Target, tubulin-specific chaperone A from Debaryomycetaceae: MGPSPLQIKVNALKRLIKEEKLSKQEVAEQEQHINQMKANNADEYELKKQIQVLEESQRMVPEVTKKVAEYRQALKEFLDSYKGDEDVTEAKELL

Starting design, a 69-residue minibinder: GRAVRRVIRLYRRLRRAFRRRIFELEDSGIFDELTIEIIYLVMEPVLEPIYRVLIRIARRIDRRERRRQ

Co-folded model of the target and the binder:
């Protein structure tokens, strides 16, 4: 028995919320790494490379946040028309 | 250490690339929501043990380099 449409949407939103948290953690950790490099007088060229990595990580955050918002809205619309008998408590908590 | 940081950086780059690729696949409409979730479900248990082994190896390399210096 495969997952229901409701369960698929709940699992997708939970995954994206986790990915959003992880993407923000990645940015914070890279910022800390760069600060440590500056404190240790790291080579300017190496510092530039790490700043580029930070910028890549920073660009990913709004992409994930946008996906979370889209999937949350899709779940809300799904629940508004839902007439099935599955428990919707977890889905409503994600909204 | 230096080796540990390189492994962490590589893994993060790979995960960012994977995440971006999945977003492209979702936007293309080729795969349904279930297929996308299965891809994520399969990816995590495959990559995590490999990452952990690589981190252990990197830690050993870093310890050996510290002793030589």

The site is a largely helical, highly charged surface of the target. Binder helix 1 presents R12, R15, R16 and R19 to the target's acidic E19, E26, E29 and E56, while binder F23 lies against target L16, E63, V64 and K67. Binder E26 and D27 pair with target K67. On helix 2, binder L34 rests on target P3 and I8, and binder E33, E37 and E44 form salt bridges with target K9, R15 and K18, respectively. All structures and effects described here are computed predictions for the interface, not measurements. Each variant is built on and compared with the template, the best design up to that point.

E37D, in helix 2, is predicted to weaken binding. The glutamate lies against target A12 and R15 and forms a salt bridge with the arginine. The aspartate touches target I8 and A12 but loses R15, and binder Y40 also loses its hydrogen bond to that residue. The charge is unchanged, so the cost may come from a shorter side chain that engages the arginine less readily.

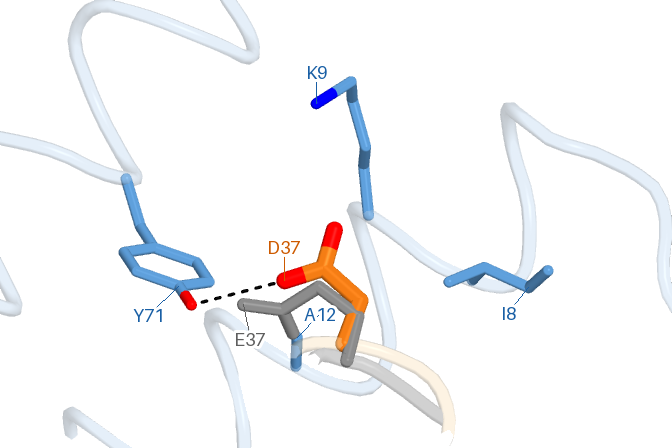
E37D near target I8, K9, A12 and Y71, with the old side chain in gray, the new one in orange and target residues in blue. Here and below, any dashes link polar atoms that lie close in one sampled model; some don't hold up in repeat predictions, and the text doesn't count them.

The combination R16K, E26D, D27Y and E33D ranks far lower, and no reliable complex is predicted. All the original residues form salt bridges: binder R16 with target E26 and E56, binder E26 with target R15 and K67, D27 with target K67, and E33 with target K9. Shortening or removing these charged groups plausibly disrupts the pairing, but no single mutation can be blamed.

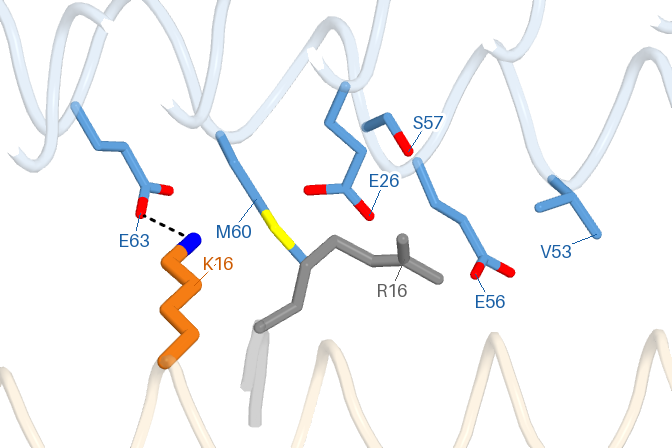
R16K with target E26, V53, E56, S57, M60 and E63.

F23V, in helix 1, is predicted to be strongly deleterious. The phenylalanine ring sits among target L16, V64, E63 and K67, whose side chains offer nonpolar surface even where their tips are charged. With valine, the binder cannot be placed with confidence. A small, branched side chain probably leaves this patch unfilled, suggesting that the ring is an anchor.

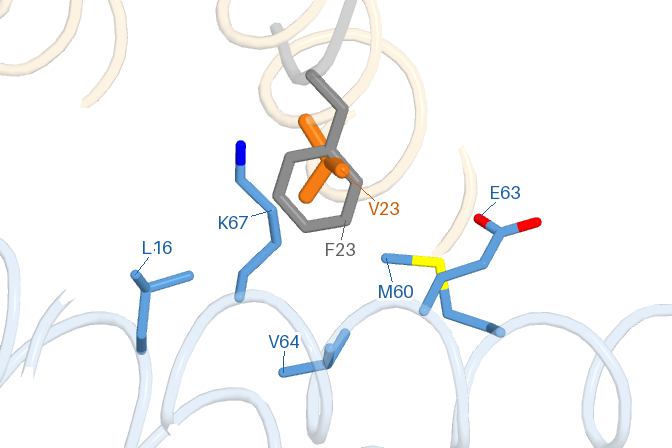
F23V with target L16, M60, E63, V64 and K67.

R5H, near the start of helix 1, is predicted to be neutral. Neither side chain holds a consistent contact with the target in this comparison. The hydrogen bond from binder Y40 to target R15 disappears with no evident cost, and the template keeps R5.

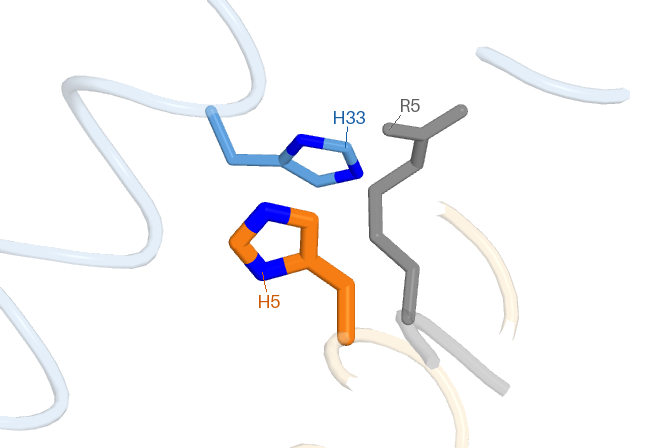
R5H near target H33.

For E37V the predicted effect is negative, and the binding mode becomes uncertain. Valine offers neither the reach nor the charge with which binder E37 engages target R15. Together with E37D, this suggests that a long acidic side chain suits the position in this template.

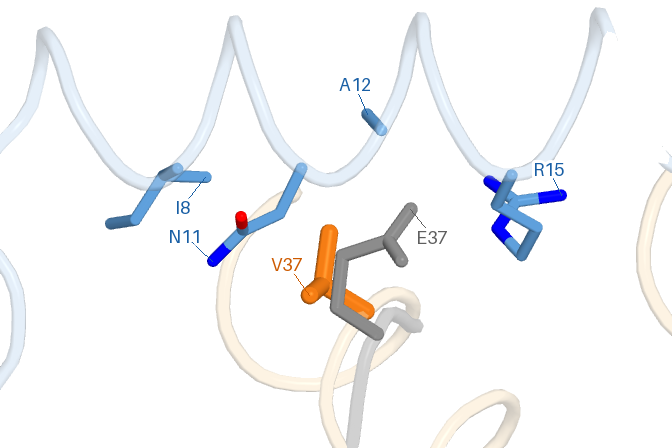
E37V laid onto the earlier pose, with target I8, N11, A12 and R15.

R20Y leaves the ranking essentially unchanged. Arginine and tyrosine both rest against target M60, so this helix 1 position seems to supply packing that either an aliphatic stem or a ring can provide. The mutation is not carried forward.

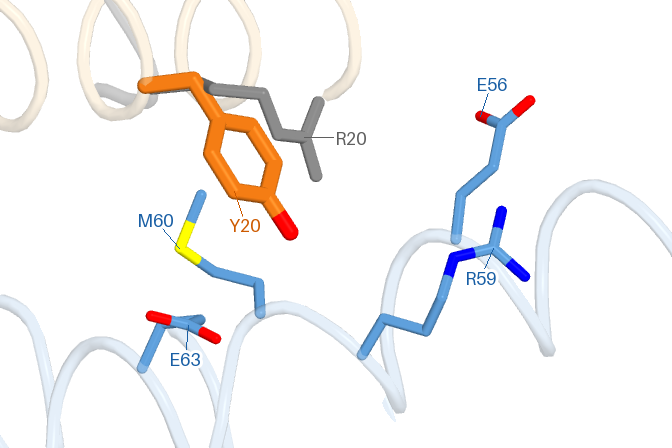
R20Y with target E56, R59, M60 and E63.

The E26L variant is predicted to bind more weakly. Binder E26 forms salt bridges with target R15 and K67, whereas leucine only leans against K67. Small rearrangements follow, including a new contact between binder E33 and target Y71 and the loss of binder E37's packing on target A12 and R15. Nonpolar contact appears to be a poor substitute for an acid between these basic residues.

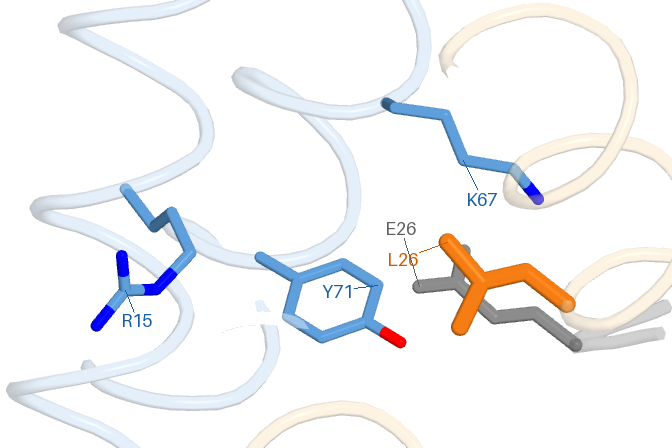
Binder E26L with target R15, K67 and Y71.

I38R, in helix 2, is predicted to be beneficial and enters the template. The isoleucine has no lasting contact with the target, and the arginine only grazes G2 and P3 at the target's N-terminus. Elsewhere, binder R9 comes against target H33 and binder R19 against target S23. These modest changes do not clearly explain the gain.

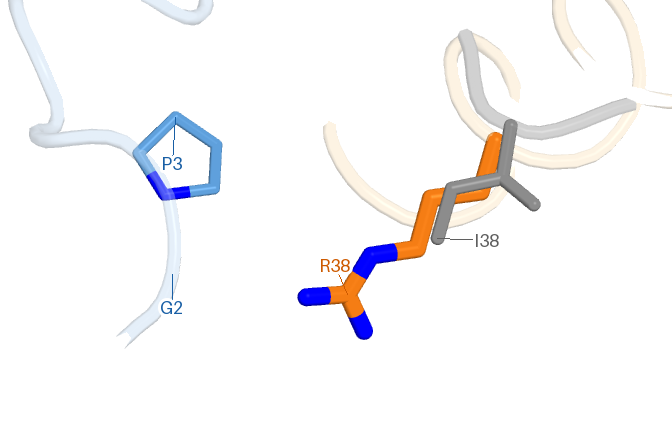
I38R with target G2 and P3.

R5L ranks lower. In the updated template, binder R5 donates a hydrogen bond to target Q36. Leucine cannot make that bond and only brushes target H33. Although binder E26 gains a hydrogen bond to target Y71, the net result suggests that position 5 now benefits from a long polar side chain.

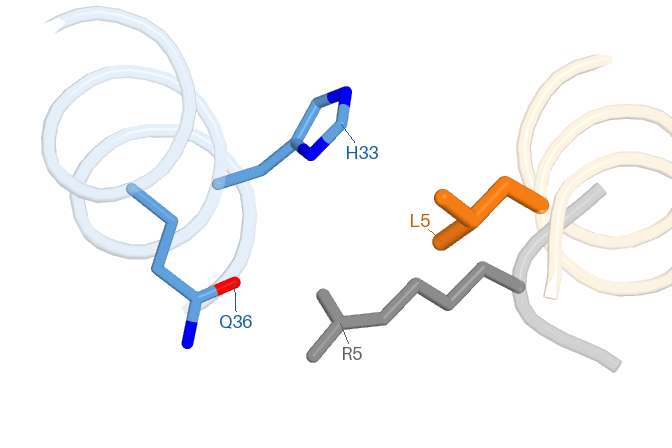
R5L with target H33 and Q36.

Together, R15I, R16Y, I22P and L34Y are predicted to weaken binding severely, and they yield no dependable model of the complex. The variant removes the salt bridges from binder R15 to target E19 and from binder R16 to target E26, and it puts a bulky ring where L34 meets target P3 and I8. Binder I22 hardly contacts the target, but proline lacks a backbone NH and is likely to distort helix 1. These possible causes cannot be separated.

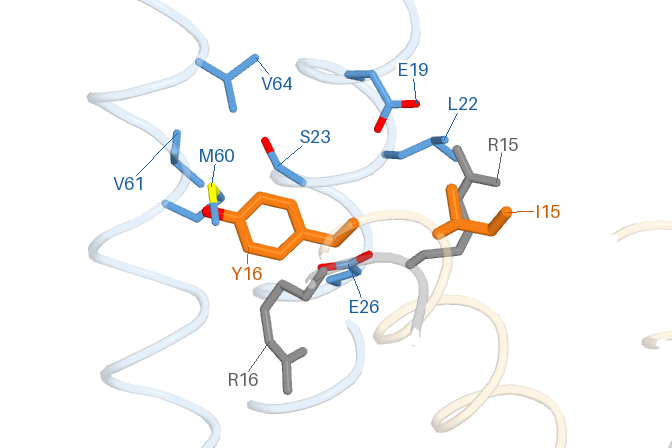
Binder R15I and R16Y laid onto the earlier pose, with target E19, L22, S23, E26, M60, V61 and V64.

R5K is predicted to be deleterious. Lysine preserves the positive charge but loses the hydrogen bond to target Q36 and finds no stable partner. As with R5L, the result suggests that the reach and hydrogen bonding of arginine matter here. The earlier tolerance of histidine comes from a template in which R5 is not yet engaged.

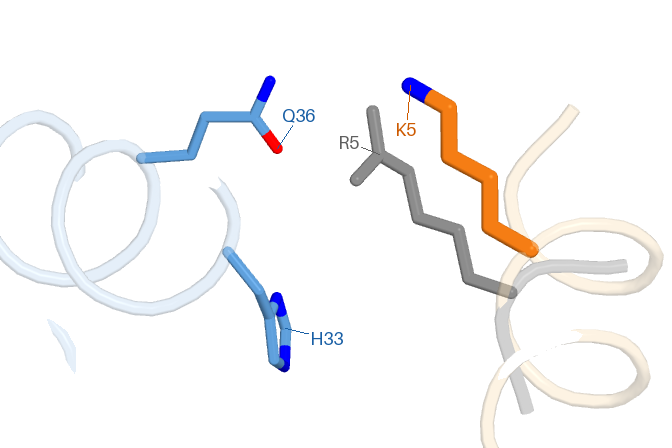
R5K with target H33 and Q36.

The predicted effect of E26Y is strongly negative, with no trustworthy placement of the binder. Like leucine, tyrosine gives up the salt bridges from binder position 26 to target R15 and K67. Its large ring may also crowd the site, which would account for the heavier penalty.

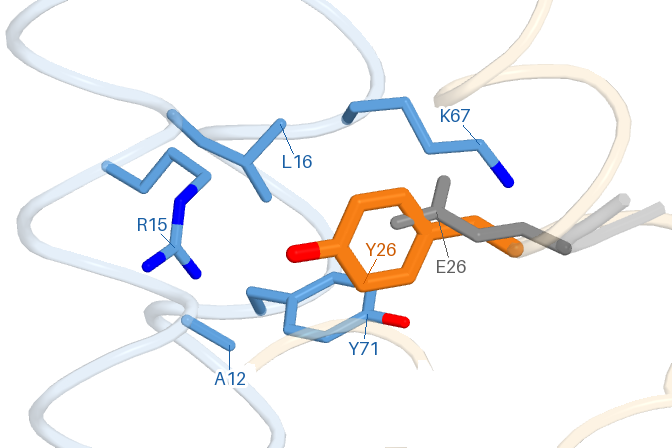
Binder E26Y with target A12, R15, L16, K67 and Y71.

R19M is predicted to strengthen binding by a large margin and joins I38R in the template. The arginine forms salt bridges with target E19 and E26 and touches target S23 and M60. Methionine gives up the charge pairs and lies against target E19 and M60, while binder R12 gains a salt bridge to target E26. A flexible nonpolar side chain probably costs less to bury here, and it may ease repulsion among the crowded arginines of helix 1.

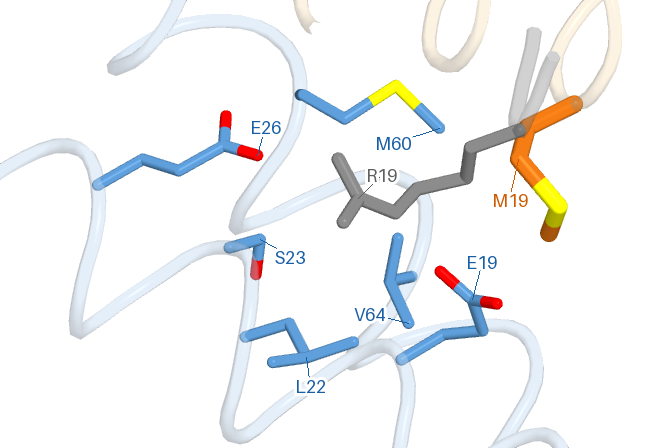
R19M with target E19, L22, S23, E26, M60 and V64.

With L34M, the design is predicted to bind more weakly. Both side chains rest on target P3 and I8, and the only contact lost is the packing of binder Y40 on target E19. The contacts say little about the cause, though the less flexible leucine may fit this small hydrophobic patch better.

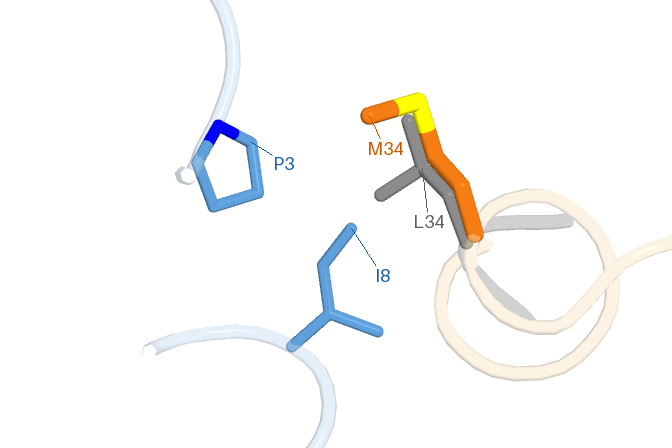
L34M with target P3 and I8.

R12L ranks below the template. Binder R12 forms salt bridges with target E26 and E29, and leucine replaces these with packing against target E26, Q30 and V53. A new salt bridge between binder E48 and target K18 does not rescue the variant. In this setting, the lost charge pairs seem to outweigh the added nonpolar contact.

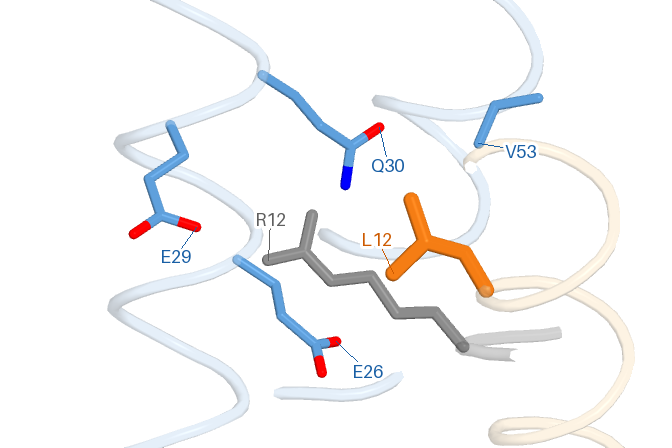
R12L with target E26, E29, Q30 and V53.

The combination R9N, R12Y, F23Y and E37D is predicted to be neutral and is not kept. Binder N9 gains hydrogen bonds to target Q30 and Q50, while Y12 stays against target E26 without the arginine's salt bridges. Binder Y23 still touches target L16 and K67 and reaches target R15 and Y71, but it leaves M60, E63 and V64. Binder D37 retains the salt bridge to target R15 here, so aspartate can make that pair in some settings. Gains and losses may cancel, and none of the mutations can be judged individually.

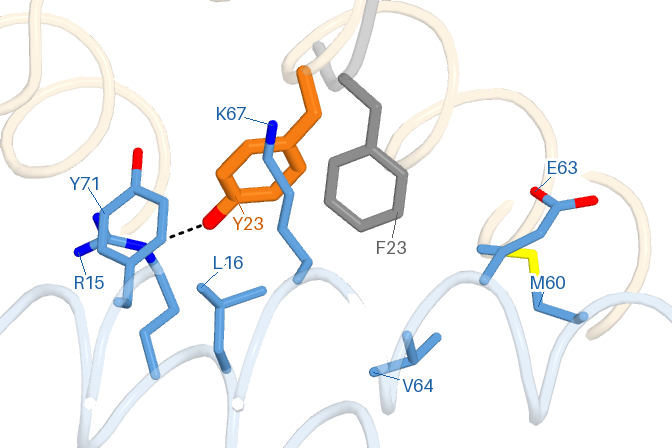
F23Y with target R15, L16, M60, E63, V64, K67 and Y71.

The combination R12L, A17H, L41Q and R66A ranks higher and becomes the template. Binder L12 again gives up the salt bridges to target E26 and E29, but it now lies against target L22, Q25 and E26. Target E29 instead pairs with binder R5 and touches binder I8 and R9. Binder H17 just reaches target E56, and positions 41 and 66 have no persistent target contact before or after. Since R12L alone is unfavorable in the same template, the gain appears to depend on one or more of the accompanying mutations, perhaps through a shift in how helix 1 sits.

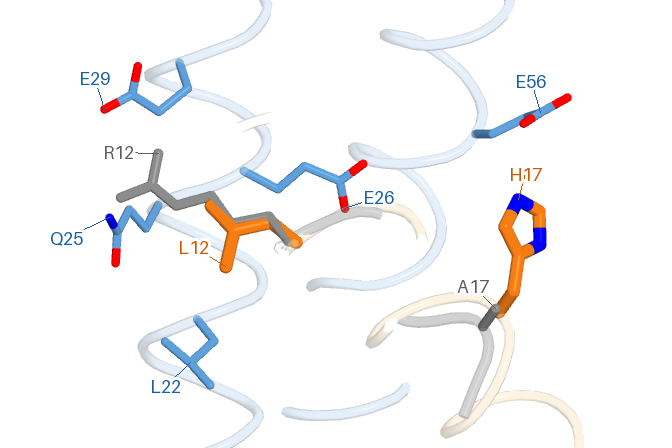
R12L and A17H with target L22, Q25, E26, E29 and E56, the old binder laid onto the new pose.

The best design carries R12L, A17H, R19M, I38R, L41Q and R66A. It ranks far above the starting design, and its interface is predicted with confidence.

Final design: GRAVRRVIRLYLRLRRHFMRRIFELEDSGIFDELTIERIYQVMEPVLEPIYRVLIRIARRIDRREARRQ

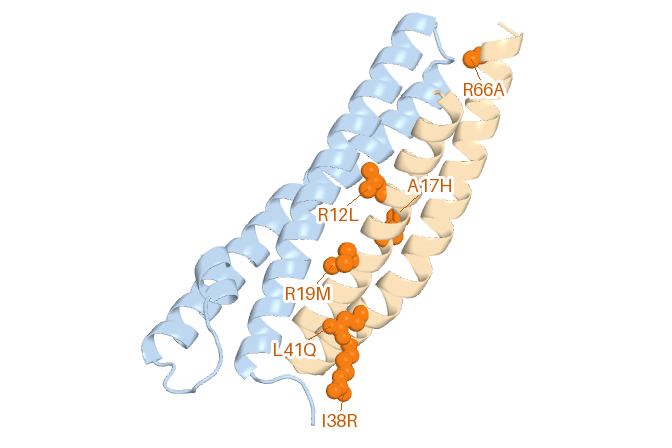
The final complex, with the target in pale blue, the binder in pale orange and side chains that differ from the start as orange spheres.

For this target, the predictions favor a nonpolar center on binder helix 1 with matched charges around it. Position 23 calls for an aromatic ring against target L16, M60, V64 and K67, and position 19 for methionine rather than arginine. Position 26 is best as glutamate, pairing with target K67 alongside binder D27. Arginine at position 5 is preferred over lysine or leucine and finally pairs with target E29. Binder R15 and R16 keep their salt bridges to target E19, E26 and E56, though neither is tested alone. Leucine at position 12 is favored only with its accompanying mutations, and position 20 accepts arginine or tyrosine against target M60.

On helix 2, the predictions favor leucine at position 34 against target P3 and I8, and arginine at position 38 for reasons that remain unclear. Glutamate at position 37 is preferred in the single substitutions, although its contact with target R15 does not persist in the final model. The predictions argue against shrinking the ring at position 23, placing uncharged side chains at position 26 and changing several charge pairs at once. Even conservative exchanges such as E37D, R5K and L34M carry a predicted cost, so side-chain length and shape appear to matter as well as charge.